# Antibody variants against an HMA domain-containing protein

The target is an HMA domain-containing protein from Micrococcales.

Target sequence: MDDTALLVDGMTCVHCERAVTAELERLPQVEGVEADATSGRVRVLHSAPLNPAVVAEAIADAGYTLRSSAERPRG

Starting Fv, with heavy (HC) and light (LC) chains each numbered sequentially: VH: EVQLVESGGGLVQPGGSLRLSCAASGFSVRNYRIHWVRQAPGKGLEWVASILRRLGITYYADSVKGRFTISADTSKNTAYLQMNSLRAEDTAVYYCARRNNSDNYYGRALAYWGQGTLVTVSS VL: DIQMTQSPSSLSASVGDRVTITCRASQSIRNDLAWYQQKPGKAPKLLIYSYNNLQSGVPSRFSGSRSGTDFTLTISSLQPEDFATYYCQQYYTTVFTFGQGTKVEIK

All structures and binding outcomes here come from computation, not from experiment.

## HC L52R, L55E and R99K

The starting design is the first template, meaning the best design so far. HC L52 lies against target E31, G32 and L45, and HC L55 against target V33, R43 and L45. HC R99 forms a salt bridge with target E31 and a hydrogen bond to the P28 backbone. What happens when both leucines become charged and the arginine becomes lysine?

Prediction: The variant ranks far worse, with no reliable binding geometry. Charges may be costly where the leucines cover a partly nonpolar strand surface, although R99K could also contribute.

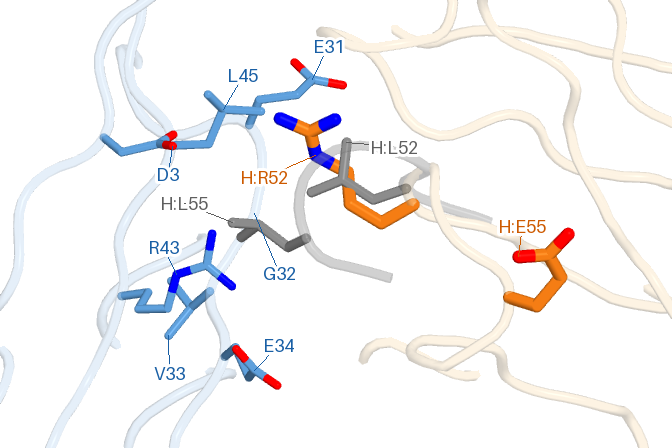
HC L52R and L55E, overlaid on the template's pose near target E31, V33 and L45, with old side chains gray, new ones orange and target residues blue. Throughout, dashed lines are the polar contacts of just the one model drawn; only those that persist from model to model count as bonds in the text.

## HC Y59F, R99H and Y105D

HC Y59 grazes target R18 and T21, HC Y105 rests on target P28, and HC R99 reaches target P28 and E31. How do these three replacements fare?

Prediction: They rank far worse, and the complex becomes uncertain. Histidine probably cannot keep the salt bridge, while aspartate trades a ring against proline for a charge near an acidic surface.

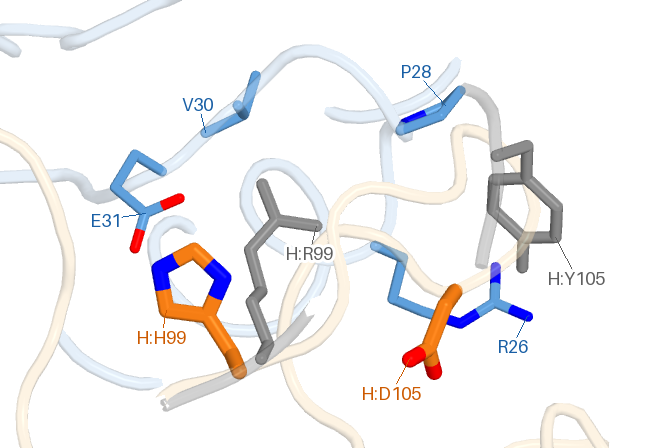
HC Y105D and R99H, overlaid on the template's pose near target P28 and E31.

## HC R33N with LC R30P and D32T

All three old residues form salt bridges: HC R33 with target E25, LC R30 with target E23, and LC D32 with target R26. LC R30 also lies against the like-charged R26. What follows from making them neutral?

Prediction: This variant ranks worse and has no dependable pose. Losing the bridges together may outweigh any relief from repulsion, and proline may distort the loop.

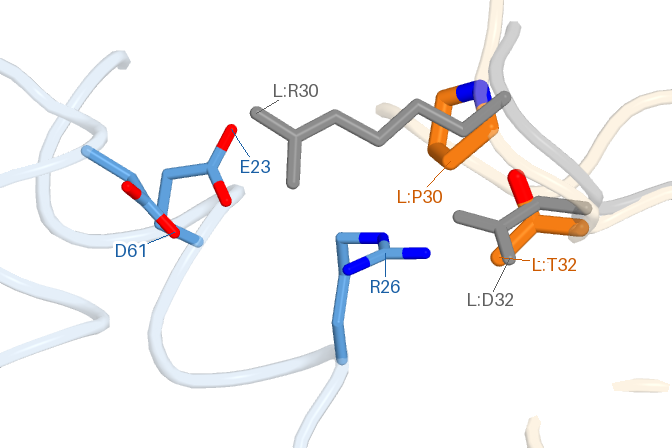
LC R30P and D32T, overlaid on the template's pose near target E23, R26 and D61.

## HC R33Q, I34V and R108K

HC R33 and R108 both pair with target E25, and R33 also hydrogen-bonds through its backbone to target E31. HC I34 makes no lasting contact. What do glutamine, valine and lysine do here?

Prediction: The variant ranks better and becomes the template. HC Q33 hydrogen-bonds to target E25, keeps the E31 link and adds a bond to E31's backbone. HC K108 stays against target E25 and bonds to the V30 backbone, while HC V34 remains out of contact. These bonds may compensate for the lost salt bridges, including one between HC R54 and target D3.

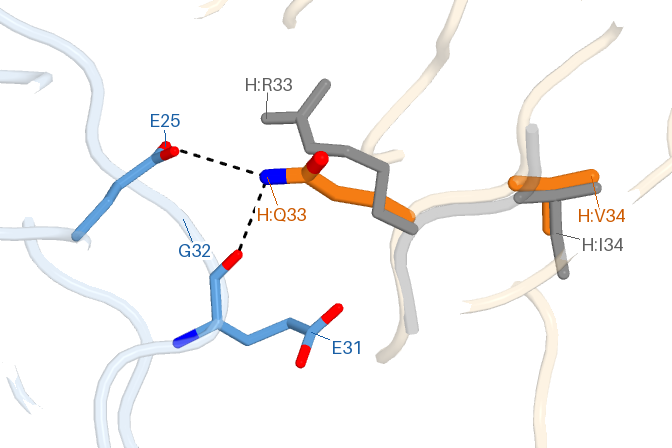
HC R33Q and I34V, with target E25, E31 and G32.

## HC Y32F, I57V and N104R

HC Y32 sits against target M1 and E31, HC I57 meets target E34, and HC N104 brushes target P28. Does trimming the first two and lengthening the third matter?

Prediction: The result ranks better, and all three replacements join the template. Each keeps its predecessor's contacts, and LC D32 settles closer against target R26. So little changes that the contacts do not explain the gain.

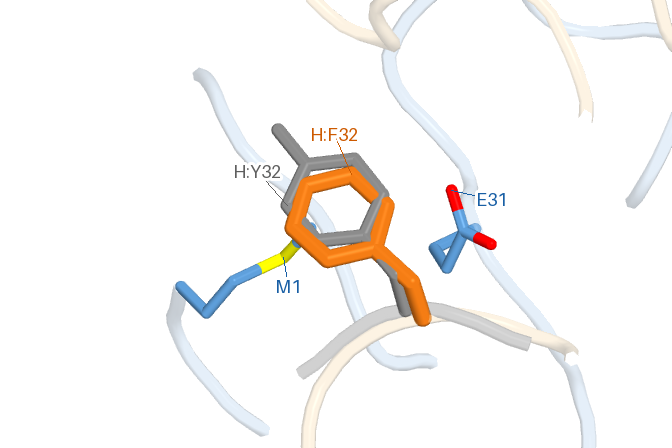
HC Y32F, with target M1 and E31.

## HC N31V, R54H and V57H

HC N31 touches target M1, HC R54 target L45, and HC V57 target E34. How does the interface respond to a valine and two histidines?

Prediction: It ranks far worse, with no trustworthy placement. Rigid rings may fit poorly along the target's strands, but the three effects cannot be separated.

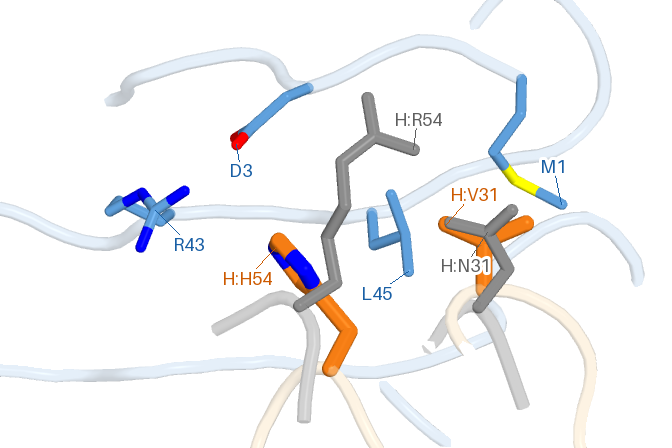
HC R54H and N31V, with target M1, D3, R43 and L45.

## HC N31S, R54Q and S102D

HC N31 and R54 contact target M1 and L45 respectively, while HC S102 skims target P28, Q29 and S47. What is the effect of these polar replacements?

Prediction: The ranking is about the same, so the template stays. HC S31 and Q54 preserve the old contacts, and HC D102 has no stable partner. In this template, position 54 apparently does not need a positive charge.

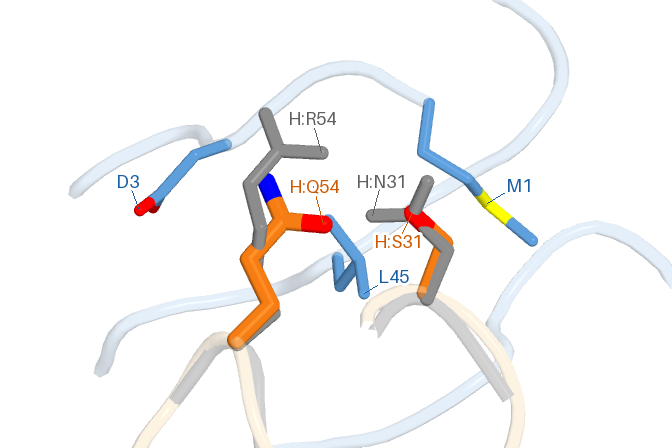
HC R54Q and N31S, with target M1, D3 and L45.

## HC N31L, L52I and S102V

HC N31 meets target M1, HC L52 covers target E31, G32 and L45, and HC S102 lies lightly by the target's P28 loop. What if all three take new aliphatic side chains?

Prediction: The variant ranks far worse and cannot be placed with confidence. Isoleucine branches closer to the backbone than leucine and may fit badly over target G32. Losing two polar residues could also matter.

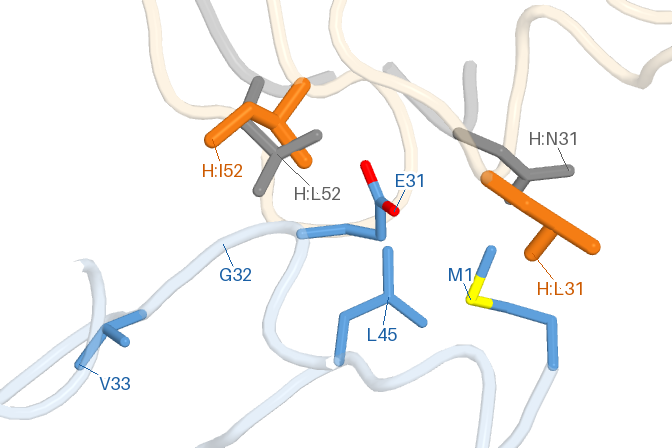
HC L52I and N31L, with target M1, E31, G32 and L45.

## HC L52V and L55M with LC T94S

HC L52 and L55 together cover target E31 through E34, R43 and L45. LC T94 leans on target T21. How do three conservative replacements compare?

Prediction: They rank far worse, leaving the binding mode unresolved. Both leucine positions remain hydrophobic, which suggests that exact shape matters, though the methyl group lost at LC 94 may contribute.

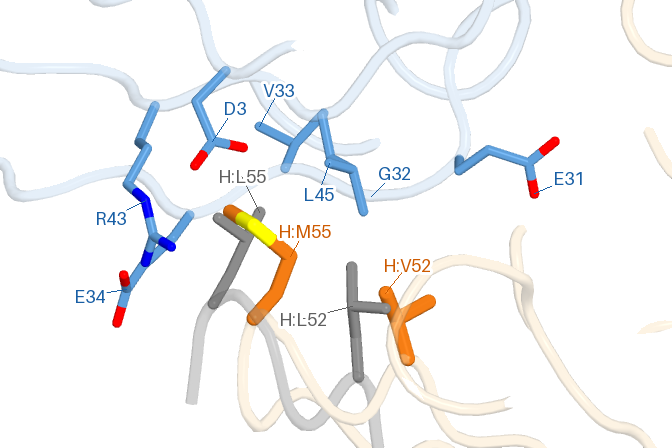
HC L55M and L52V, with target E31 through E34, R43 and L45.

## HC N31L, L55F and D103N

HC N31 contacts target M1, and HC L55 nestles among target V33, E34, R43 and L45. HC D103 has no steady partner. What comes of more hydrophobic bulk and one less charge?

Prediction: No credible pose emerges, and the variant ranks far worse. Phenylalanine may crowd the strands, but N31L also appears in an earlier low-ranking variant.

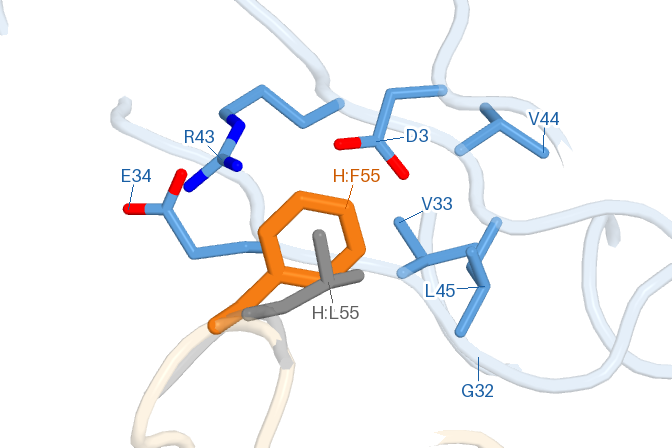
HC L55F, overlaid on the template's pose near target V33, E34, R43 and L45.

## HC F32Y, L55I and D103N

HC F32 lies against target M1 and E31, HC L55 covers the strands around target V33 and L45, and HC D103 is free of lasting contact. What do a restored tyrosine, a leucine isomer and an asparagine bring?

Prediction: Together they rank far worse, without a settled pose. Earlier templates accommodate HC Y32, so suspicion falls on the branching of I55 or on D103N, which might alter the loop's shape.

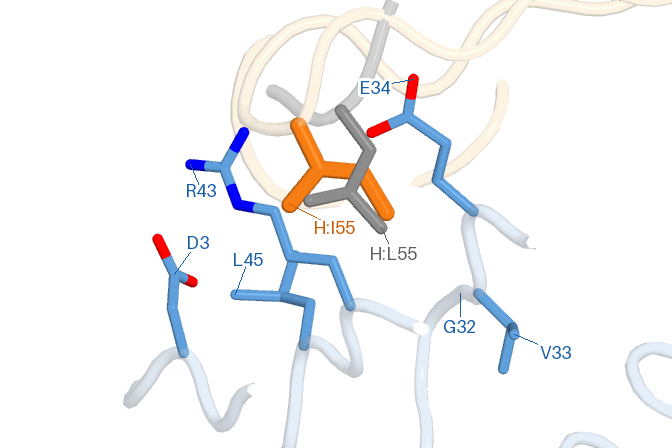
HC L55I, with target V33, E34, R43 and L45.

## LC R30Y, Y51A and V95P

LC R30 forms salt bridges with target E23 and D61 but presses against the positive target R26. LC Y51 and V95 make no persistent contact. How does this light chain perform?

Prediction: It ranks better and is carried forward as the template. LC Y30 hydrogen-bonds to target E23 and lies against both E23 and R26, plausibly keeping a polar link while removing repulsion. HC R99 switches its salt bridge from target E31 to E25, HC S102 bonds to target E31, and HC K108 bonds to the target E25 backbone. LC A51 and P95 stay out of contact but could help indirectly.

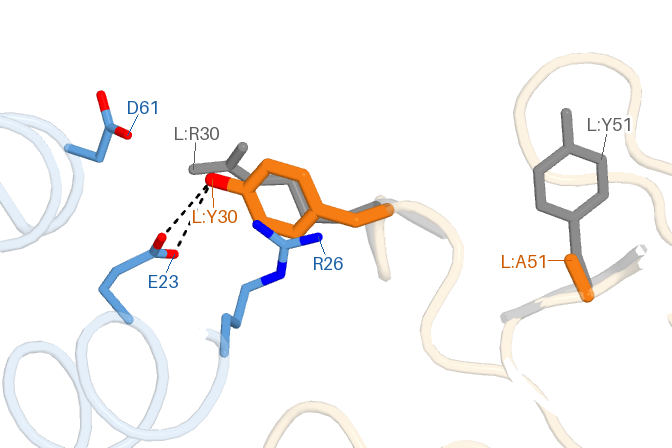
LC R30Y and Y51A, with target E23, R26 and D61.

## HC F32L and V57L with LC Y92P

HC F32 touches target M1 and E31, and HC V57 target E34. LC Y92 spans target A22, E23 and R26, hydrogen-bonding to E23. What happens when two leucines and a proline take over?

Prediction: The variant ranks far worse. LC P92 retains only target R26, and HC L57 still meets target E34. HC L32 keeps target E31, but it and HC N31 both lose target M1. The hydrogen bond from HC S102 to target E31 also disappears. Despite small gains elsewhere, the missing aromatic rings probably leave too much surface uncovered.

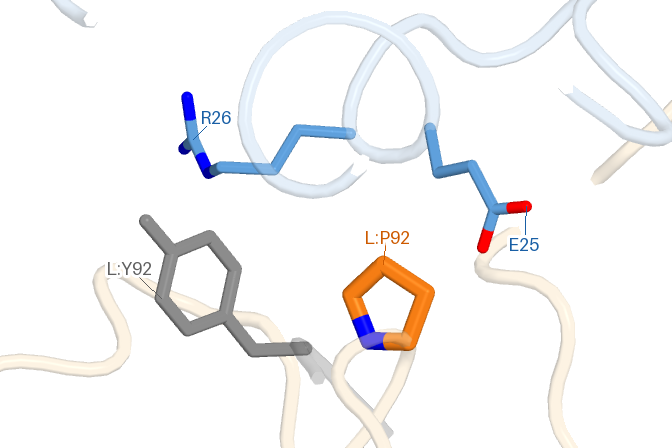
LC Y92P, with the template laid onto the new pose, near target E25 and R26.

## HC L52R and R54H with LC N31W

HC L52 covers target E31, G32 and L45. HC R54 touches target L45 and, in this template, again pairs with target D3. LC N31 just reaches target R26. What do arginine, histidine and tryptophan change?

Prediction: This combination ranks far worse and yields no firm pose. Both HC replacements recur from low-ranking variants. Arginine may be too long for the space over target G32, and histidine probably forfeits the salt bridge.

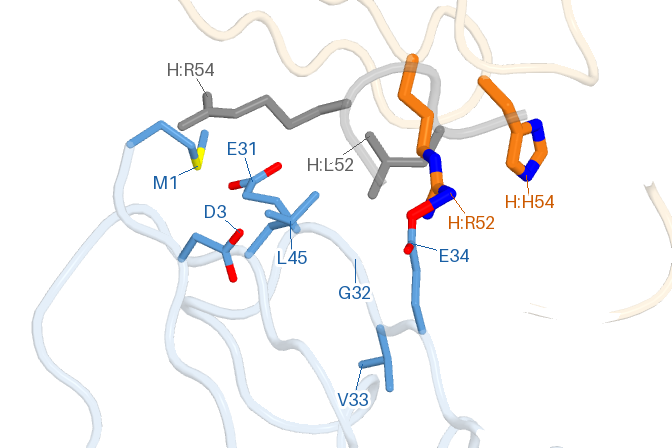
HC L52R and R54H, with target D3, E31, G32 and L45.

## HC Y59R and D103Y with LC N31L

HC Y59 grazes target T21 and V33, and LC N31 target R26. HC D103 now shares a backbone-to-backbone hydrogen bond with target P28. How do replacements at these peripheral sites fare?

Prediction: They rank far worse, with the placement in doubt. Tyrosine might shift the loop that bonds to target P28, but such sparse contacts offer no clear explanation.

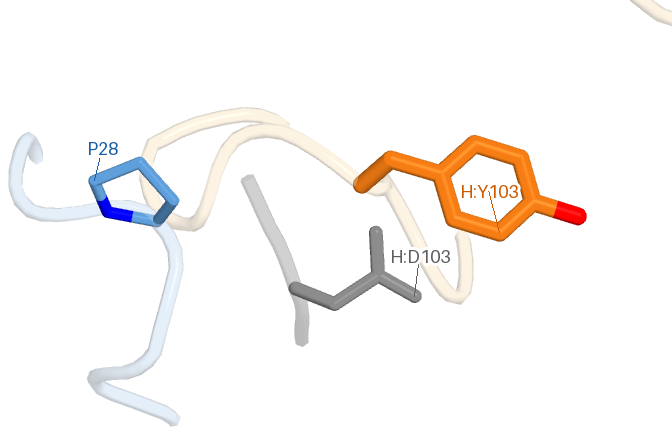
HC D103Y, overlaid on the template's pose near target P28.

## HC L52T and L55F with LC D32G

HC L52 and L55 cover the strands around target G32, V33 and L45, while LC D32 pairs with target R26. What results from reshaping the leucines and removing the aspartate side chain?

Prediction: Again the variant ranks far worse and lacks a convincing pose. Glycine cannot form the salt bridge, and the smaller threonine and larger phenylalanine probably disturb the strand fit.

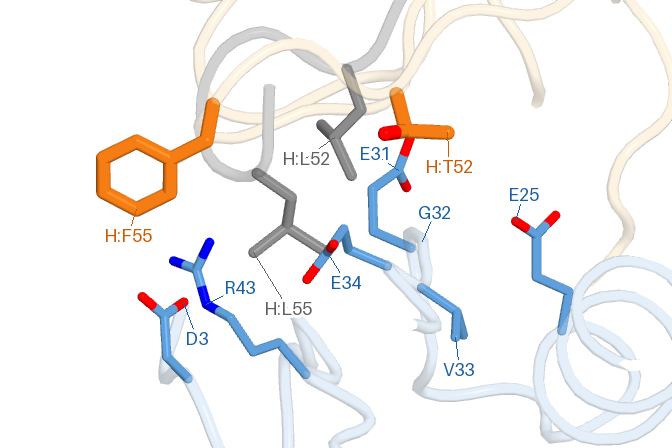
HC L55F and L52T, overlaid on the template's pose near target G32, V33 and R43.

## HC Y59F, S102F and D103A

HC Y59 lightly contacts target T21 and V33. HC S102 hydrogen-bonds to target E31 and, through its backbone, to target S47, while HC D103 links to the target P28 backbone. What if all three become nonpolar?

Prediction: The design ranks far worse, with no assured binding mode. Phenylalanine at 102 cannot supply serine's side-chain bond and may push the loop away from its backbone partners.

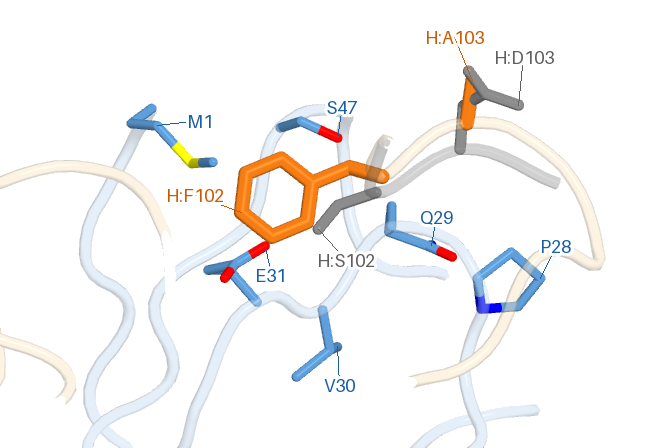
HC S102F and D103A, overlaid on the template's pose near target P28, E31 and S47.

## The final design

The best design overall carries HC Y32F, R33Q, I34V, I57V, N104R and R108K, with LC R30Y, Y51A and V95P. It ranks far better than the start in predicted binding, and its modelled interface is confident.

Final sequence: VH: EVQLVESGGGLVQPGGSLRLSCAASGFSVRNFQVHWVRQAPGKGLEWVASILRRLGVTYYADSVKGRFTISADTSKNTAYLQMNSLRAEDTAVYYCARRNNSDRYYGKALAYWGQGTLVTVSS VL: DIQMTQSPSSLSASVGDRVTITCRASQSIYNDLAWYQQKPGKAPKLLIYSANNLQSGVPSRFSGSRSGTDFTLTISSLQPEDFATYYCQQYYTTPFTFGQGTKVEIK

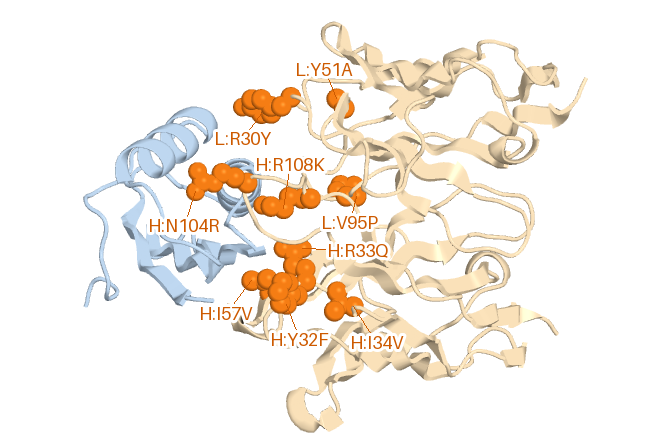
The final complex, with the target pale blue, the binder pale orange and side chains that differ from the start as orange spheres.

## What this target wants from a binder

Because replacements come in groups, these preferences are inferences. On the target's strands, the predictions favor leucine at HC 52 and 55, covering target E31 through E34, R43 and L45. Every variant that changes either leucine ranks far worse, even with similar side chains. Nearby, they favor an aromatic ring at HC 32 against target M1 and E31, and accept valine at HC 57.

From target E25 to E31, the predictions favor hydrogen-bond donors: glutamine at HC 33, serine at HC 102, and lysine at HC 108 reaching the backbone of target E25, L27 and V30. Arginine at HC 99 supplies a salt bridge to target E25. On the helix, they favor tyrosines at LC 30 and 92 against target E23 and R26, with aspartate at LC 32 pairing with R26.

The predictions disfavor reshaping the leucine pair, removing the aromatic rings at HC 32 and LC 92 together, and stripping several salt bridges without new bonds in return. Variants that put hydrophobic residues at HC 31 or 102, histidine at HC 54, or any replacement at HC 59, 99 or 103 also rank far worse, so slight contact is no assurance that a position is free to change.